# Mutating a minibinder against PqqD

The target was coenzyme PQQ synthesis protein D (PqqD) from Actinomycetes. Its binding site combined β-strands with neighboring helices and loops.

Target sequence: MTIRLRDDVSLTETDDGSGVLLDERSGEYWQLNASGLTTLRMSLAGAAEQDIAGALVPEDPAGERVSLGRAVLDVRELVEQLVASGLVVRG

Starting minibinder, 94 residues: MPEENKPKEVKIRFLRIRKYELPLTEEEHEELAEELWREGEQTLREAMGLSEEEVEEIAKGAKVNIATKDGKLEPSFTPILPPKDKKKLEERFQ

A model of the two together, with the target as the first chain:
Amino acid sequence: MTIRLRDDVSLTETDDGSGVLLDERSGEYWQLNASGLTTLRMSLAGAAEQDIAGALVPEDPAGERVSLGRAVLDVRELVEQLVASGLVVRG
Amino acid sequence: MPEENKPKEVKIRFLRIRKYELPLTEEEHEELAEELWREGEQTLREAMGLSEEEVEEIAKGAKVNIATKDGKLEPSFTPILPPKDKKKLEERFQ
């Protein structure tokens, strides 16, 4: 399953590593934190949920593998929110 | 876009990965509210191109709302743009 931004939606990345989506039809703004921006960019590039979740969970020795399953669910939920909000479309 | 002498409410909705366990403790609520406030101000500066002075003025009338629906957080930041700041900006391009 691939997604893409709806034609009237644009993405701006901010200096702190977050992103903002502008829905040009409604004038509404949507802010994504760093994890949300990573999820969106990787989803637009066609990455699977598991790969996106892996990128969000720290890989260093101090990282907690316990959160990987949670990260997969969070990724799925965010993509569903993006679709439900009309910001992305599924291909 | 019309911008006469009426305050304009702008709604910035948040989509975020990290979820707190619901219900939020008081400490978690304050922590989240502070985070959302900071991110809302950043959006005003970076995505909308407002100066630090304009952001500071707008923040005085802004609100952060942390609502829940169906067990999910629905946070938002709602600044109100004063007409004078829009007029000043427009005049600078005359």

All structures were computed models, and all binding outcomes were predictions drawn from them rather than measurements. Each step was compared with the parent sequence, the best design up to that point, and only improvements were carried forward.

## Step 1: T43V

T43, in the binder's first helix, grazed target V20 and Q31. Once T43V was made, the binder was predicted to grip the target about as tightly as the parent sequence did. Valine rested more fully against both residues, but the added contact brought no evident benefit.

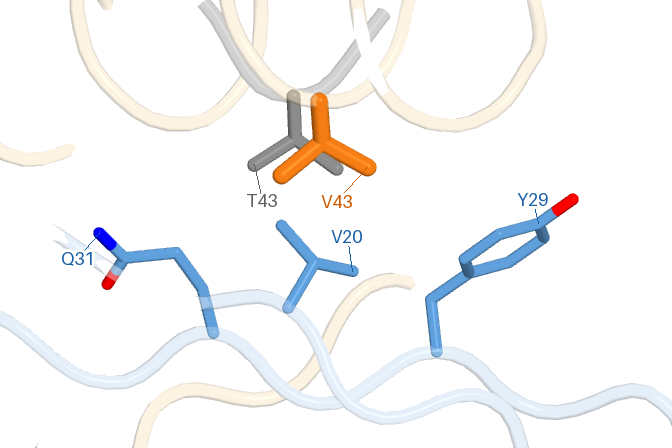
T43V near target V20, Y29 and Q31, with the old side chain gray, the new one orange and target residues blue. In every panel, a dashed line is a polar contact in that particular model; some don't hold up in repeat predictions, and the text doesn't count them.

## Step 2: I17L/L50F

Both mutations lay in binder loops, where I17 touched target D74 and L50 had no lasting contact. I17L/L50F strengthened predicted binding and was carried forward. L17 reached target S35, D74, V75 and L78, while F50 found no steady partner, and binder R18 came near the like-charged target R70. Leucine's branching probably suited this helical surface better, although neither mutation was tested alone.

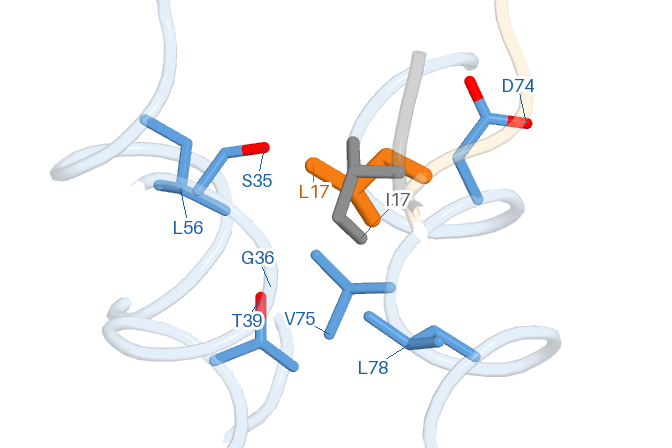
I17L with target S35, L56, D74, V75 and L78.

## Step 3: F14L/E21W

F14, in the binder's first strand, lay against target Q31, and binder loop residue E21 formed a salt bridge with target R70. The binder bearing F14L/E21W was predicted to engage the target far less tightly than the parent sequence did. No reliable binding arrangement emerged. Losing the aromatic ring, losing the charge pair or adding a bulky tryptophan could each have contributed.

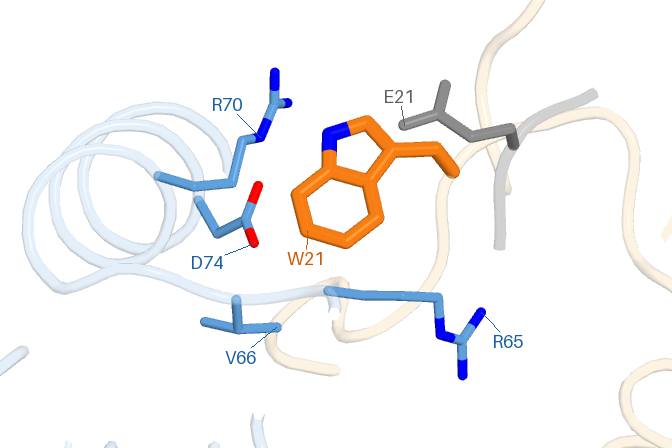
E21W with target R65, V66, R70 and D74.

## Step 4: K19Y/E39S

Binder loop residue K19 had no regular partner, whereas E39, in the first helix, touched and hydrogen-bonded to target Q31. With K19Y/E39S in place, the expected grip was far looser than that of the parent sequence. The variant could not be placed on the target with confidence. Serine may have been too short to reach target Q31, but its effect could not be separated from that of the tyrosine.

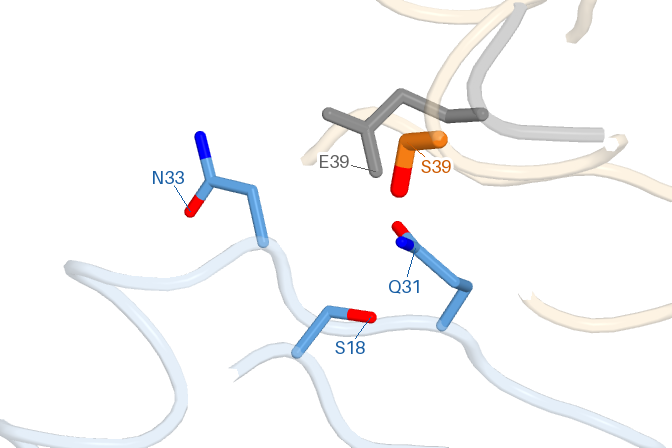
E39S with target S18, Q31 and N33, the variant superimposed on the parent's pose.

## Step 5: A47V

A47, in the binder's first helix, sat against target V20. A47V left predicted binding essentially unchanged. Valine kept that contact, and binder L15 gained one with target Q81. The position apparently had room for a slightly larger nonpolar side chain without rewarding it.

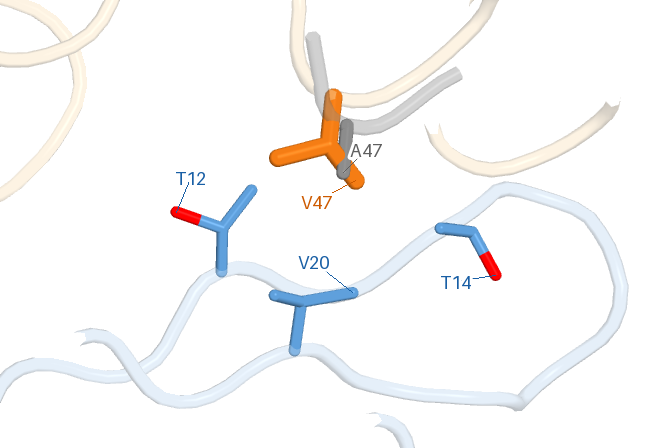
A47V with target T12, T14 and V20.

## Step 6: I12M

I12, in the binder's first strand, leaned on target Y29. The binder bearing I12M was modeled as engaging the target far less tightly than the parent sequence did. Methionine still touched Y29, and binder L15 and L17 even gained contacts with target L78 and L56, respectively, so the contacts did not explain the loss. One possibility is that β-branched isoleucine supported the strand better than flexible methionine.

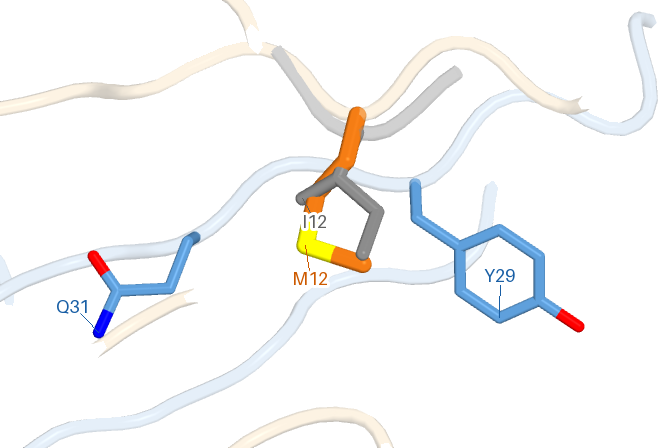
I12M with target Y29 and Q31.

## Step 7: E39D

This mutation shortened binder E39, the helix residue hydrogen-bonded to target Q31, by one methylene group. Once E39D was made, the binder was predicted to grip more tightly than the parent sequence did, and the mutation was kept. Aspartate still touched Q31, but it lost the hydrogen bond and sat near the like-charged target D16, so local contacts did not account for the gain. Binder L15 and L17 picked up target Q81 and L56, respectively, suggesting a small, favorable shift in how the binder sat.

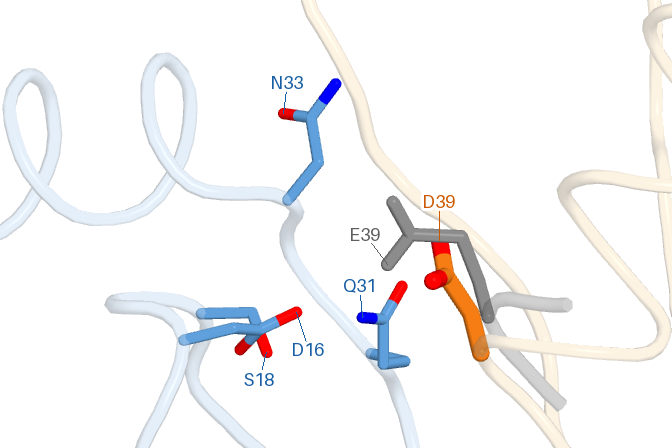
E39D with target D16, S18, Q31 and N33.

## Step 8: D39I

Binder D39 now lay against target Q31 and close to target D16. D39I weakened predicted binding. Isoleucine removed the like-charge pairing and still touched Q31, but three binder residues lost interactions: L15 with target L82, L17 with target V75, and R16 its hydrogen bond to target Q31. A branched hydrophobic group in this polar setting may have unsettled the adjoining interface.

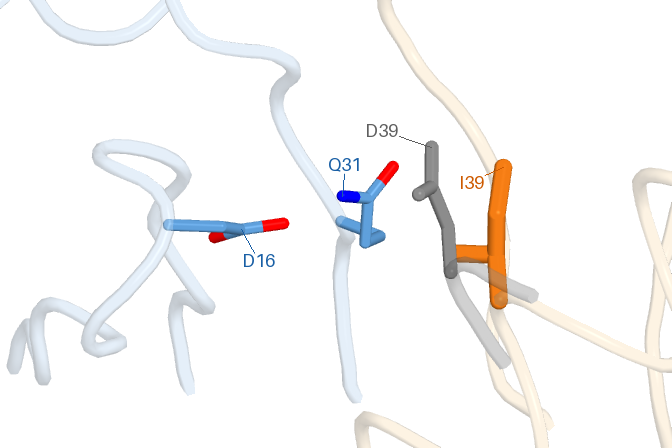
D39I with target D16 and Q31.

## Step 9: M48Q

M48, in the binder's first helix, rested on target Y29. The binder bearing M48Q was expected to engage the target less tightly than the parent sequence did. Glutamine only brushed the tyrosine. Although similar in length to methionine, it ends in a polar amide, probably a poorer match for the aromatic ring.

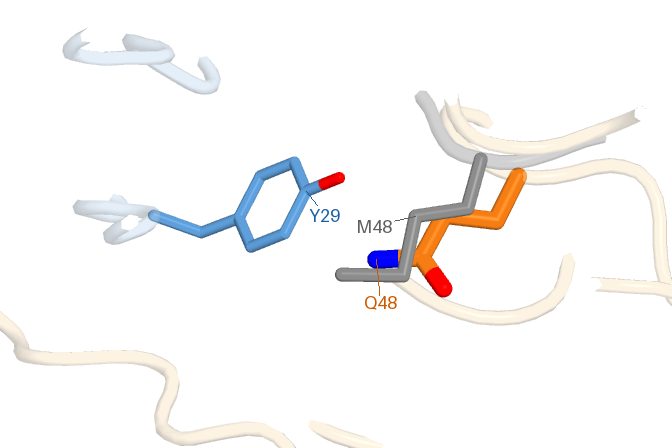
M48Q with target Y29.

## Step 10: K11Q

K11, in the binder's first strand, made only glancing contact with target Y29. After K11Q, the computed grip was about as tight as that of the parent sequence. Glutamine was equally peripheral, suggesting that the positive charge contributed little here.

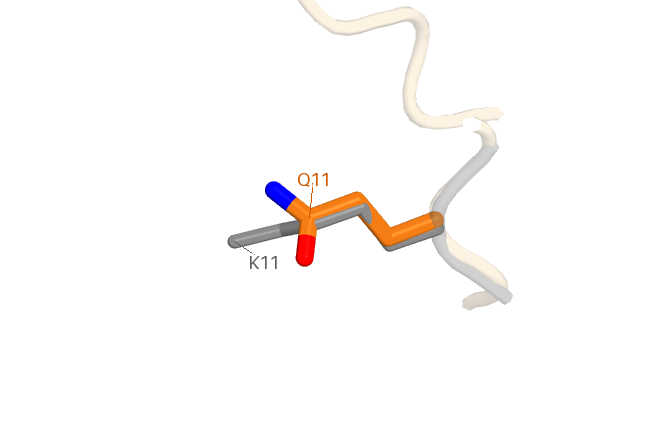
K11Q, with no target residue near enough to be drawn.

## Step 11: L15H/E35D

Binder strand residue L15 nestled among target W30, L32, Q81 and L82, and its backbone hydrogen-bonded to that of target Q31. E35, in the binder's first helix, skimmed target N33. L15H/E35D greatly weakened predicted binding. Histidine kept leucine's contacts, reached target L78 and hydrogen-bonded to target Q81 and S85. Binder D35 had no persistent contact, and binder R16 lost its hydrogen bond to target Q31. Burying a polar ring among hydrophobic residues may have cost more than the new bonds repaid, although E35D could have shared the blame.

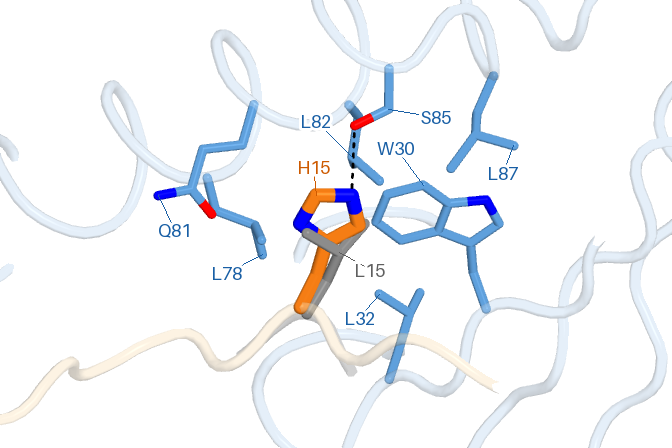
L15H with target W30, L32, L78, Q81, L82 and S85.

## Step 12: Q42R

Q42, in the binder's first helix, touched target T14 and D16 and hydrogen-bonded to the latter. The binder bearing Q42R was predicted to engage the target about as tightly as the parent sequence did. Arginine kept both contacts and formed a salt bridge with D16. The cost of desolvating and ordering its long side chain may have offset the attraction.

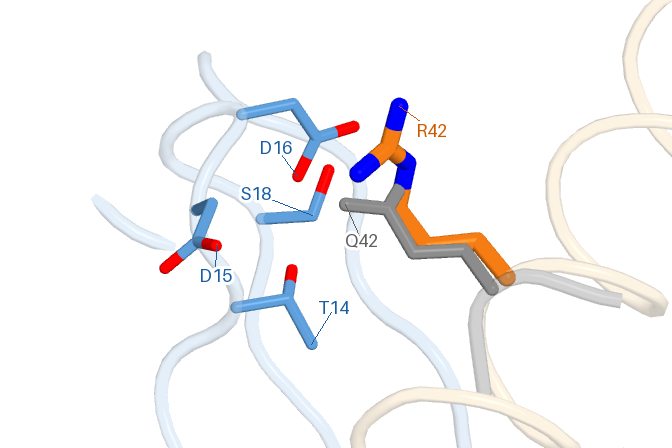
Q42R with target T14, D15, D16 and S18.

## Step 13: R13L

Binder strand residue R13 formed a salt bridge with target E28, lay along target W30 and made backbone hydrogen bonds with target Y29 and Q31. Once R13L was made, the modeled grip was far looser than that of the parent sequence. Leucine preserved the backbone bonds and the tryptophan contact, leaving the lost salt bridge as the likeliest cause.

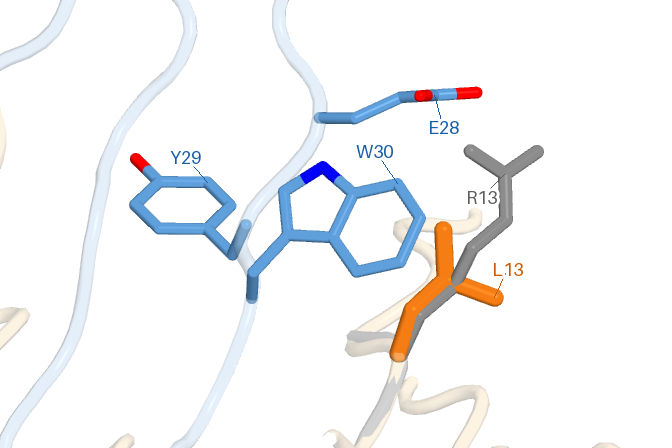
R13L with target E28, Y29 and W30.

## Step 14: L15F

Binder L15 occupied the largely hydrophobic patch formed by target W30, L32, Q81 and L82. L15F weakened predicted binding. Phenylalanine retained those neighbors and the backbone bond to target Q31, and also reached target L78 and L87. As with histidine, wider contact accompanied a poorer result, suggesting that a rigid ring fitted this patch less well than leucine.

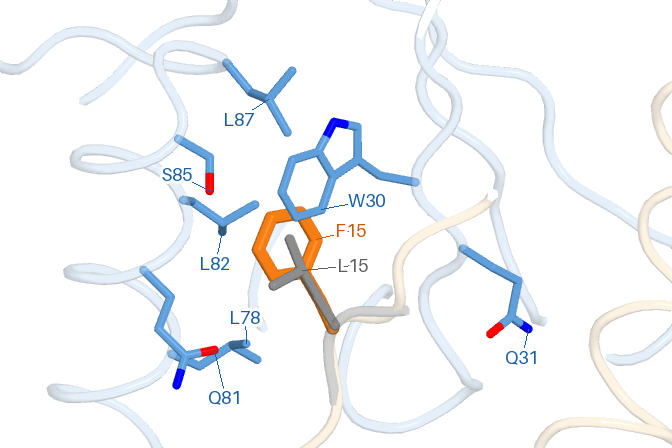
L15F with target W30, L78, Q81, L82 and L87.

## Step 15: R16L

R16, in the loop after the binder's first strand, hydrogen-bonded to target Q31 and touched target N33. The binder bearing R16L was expected to engage the target far less tightly than the parent sequence did. Leucine held no stable contact, and binder L17 lost touch with target V75. Arginine's long, polar side chain had probably helped anchor the loop.

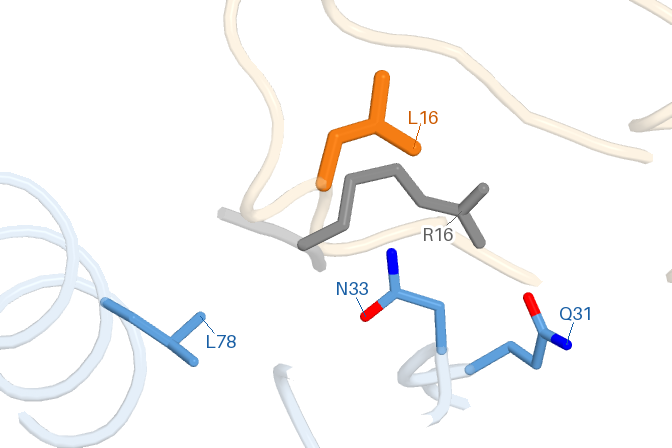
R16L with target Q31, N33 and L78.

## Step 16: M1S

M1, at the binder's N-terminus, had no sustained contact with the target. Once M1S was made, the binder was predicted to grip more tightly than the parent sequence did, and the mutation was retained. Serine also lacked a steady partner, and binder L17 lost its contact with target L56, so the interface offered no explanation for the gain.

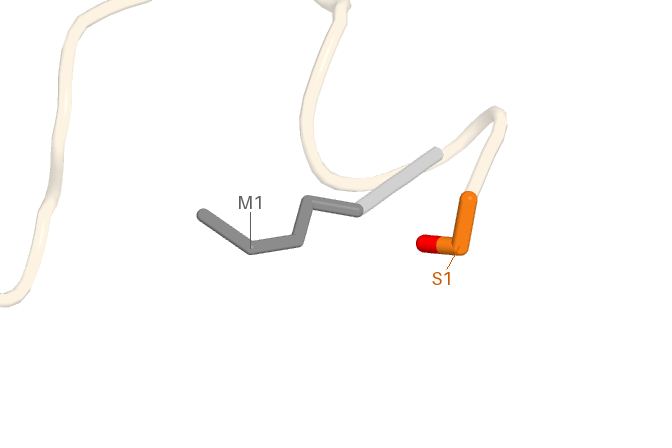
M1S, with the old binder superimposed on the new pose and no target residue near enough to be drawn.

## Step 17: P79V

Binder P79 lay in a loop with no consistent target contact. P79V left predicted binding about the same. Valine likewise stayed clear of the target, which probably explained the tolerance, although binder I12 lost its contact with target Y29.

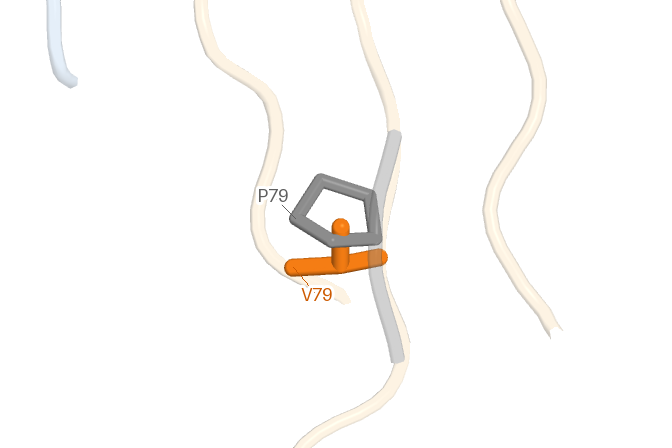
P79V, with no target residue close enough to appear.

## The design bearing M1S/I17L/E39D/L50F

The best design came from step 16 and carried M1S/I17L/E39D/L50F. Its predicted binding was far better than that of the starting design, and its interface was modeled with confidence.

Final sequence: SPEENKPKEVKIRFLRLRKYELPLTEEEHEELAEELWRDGEQTLREAMGFSEEEVEEIAKGAKVNIATKDGKLEPSFTPILPPKDKKKLEERFQ

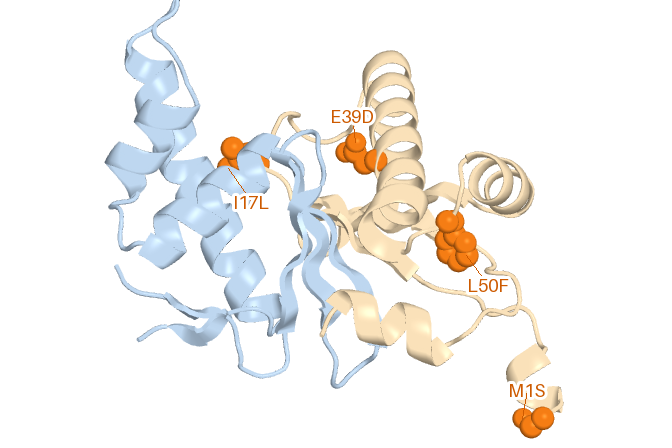
The whole final complex, with the target pale blue, the binder pale orange and the M1S/I17L/E39D/L50F side chains as orange spheres.

## What PqqD wants from a binder

The predictions favored a binder strand paired, through the backbone at positions 13 and 15, with target Y29 and Q31. Along this strand and the following loop, they favored isoleucine at 12 beside target Y29, arginine at 13 for target E28, leucine at 15 against target W30, L32 and L82, and arginine at 16 for target Q31. Leucine at 17 appeared to suit the target's helices, although it was only tested with L50F. Binder F14 and E21 also seemed worth keeping, on the evidence of one double mutation.

On the binder's helix, the predictions favored aspartate at 39 beside target Q31 and nonpolar methionine at 48 against target Y29. Binder positions 11, 42, 43, 47 and 79 tolerated the mutations tried, and serine at 1 helped for no visible reason.

The changes to avoid were rings at binder position 15, leucine in place of arginine at 13 or 16, methionine at 12, isoleucine at 39 and a polar amide at 48. Extra contacts alone were an unreliable guide to tighter predicted binding.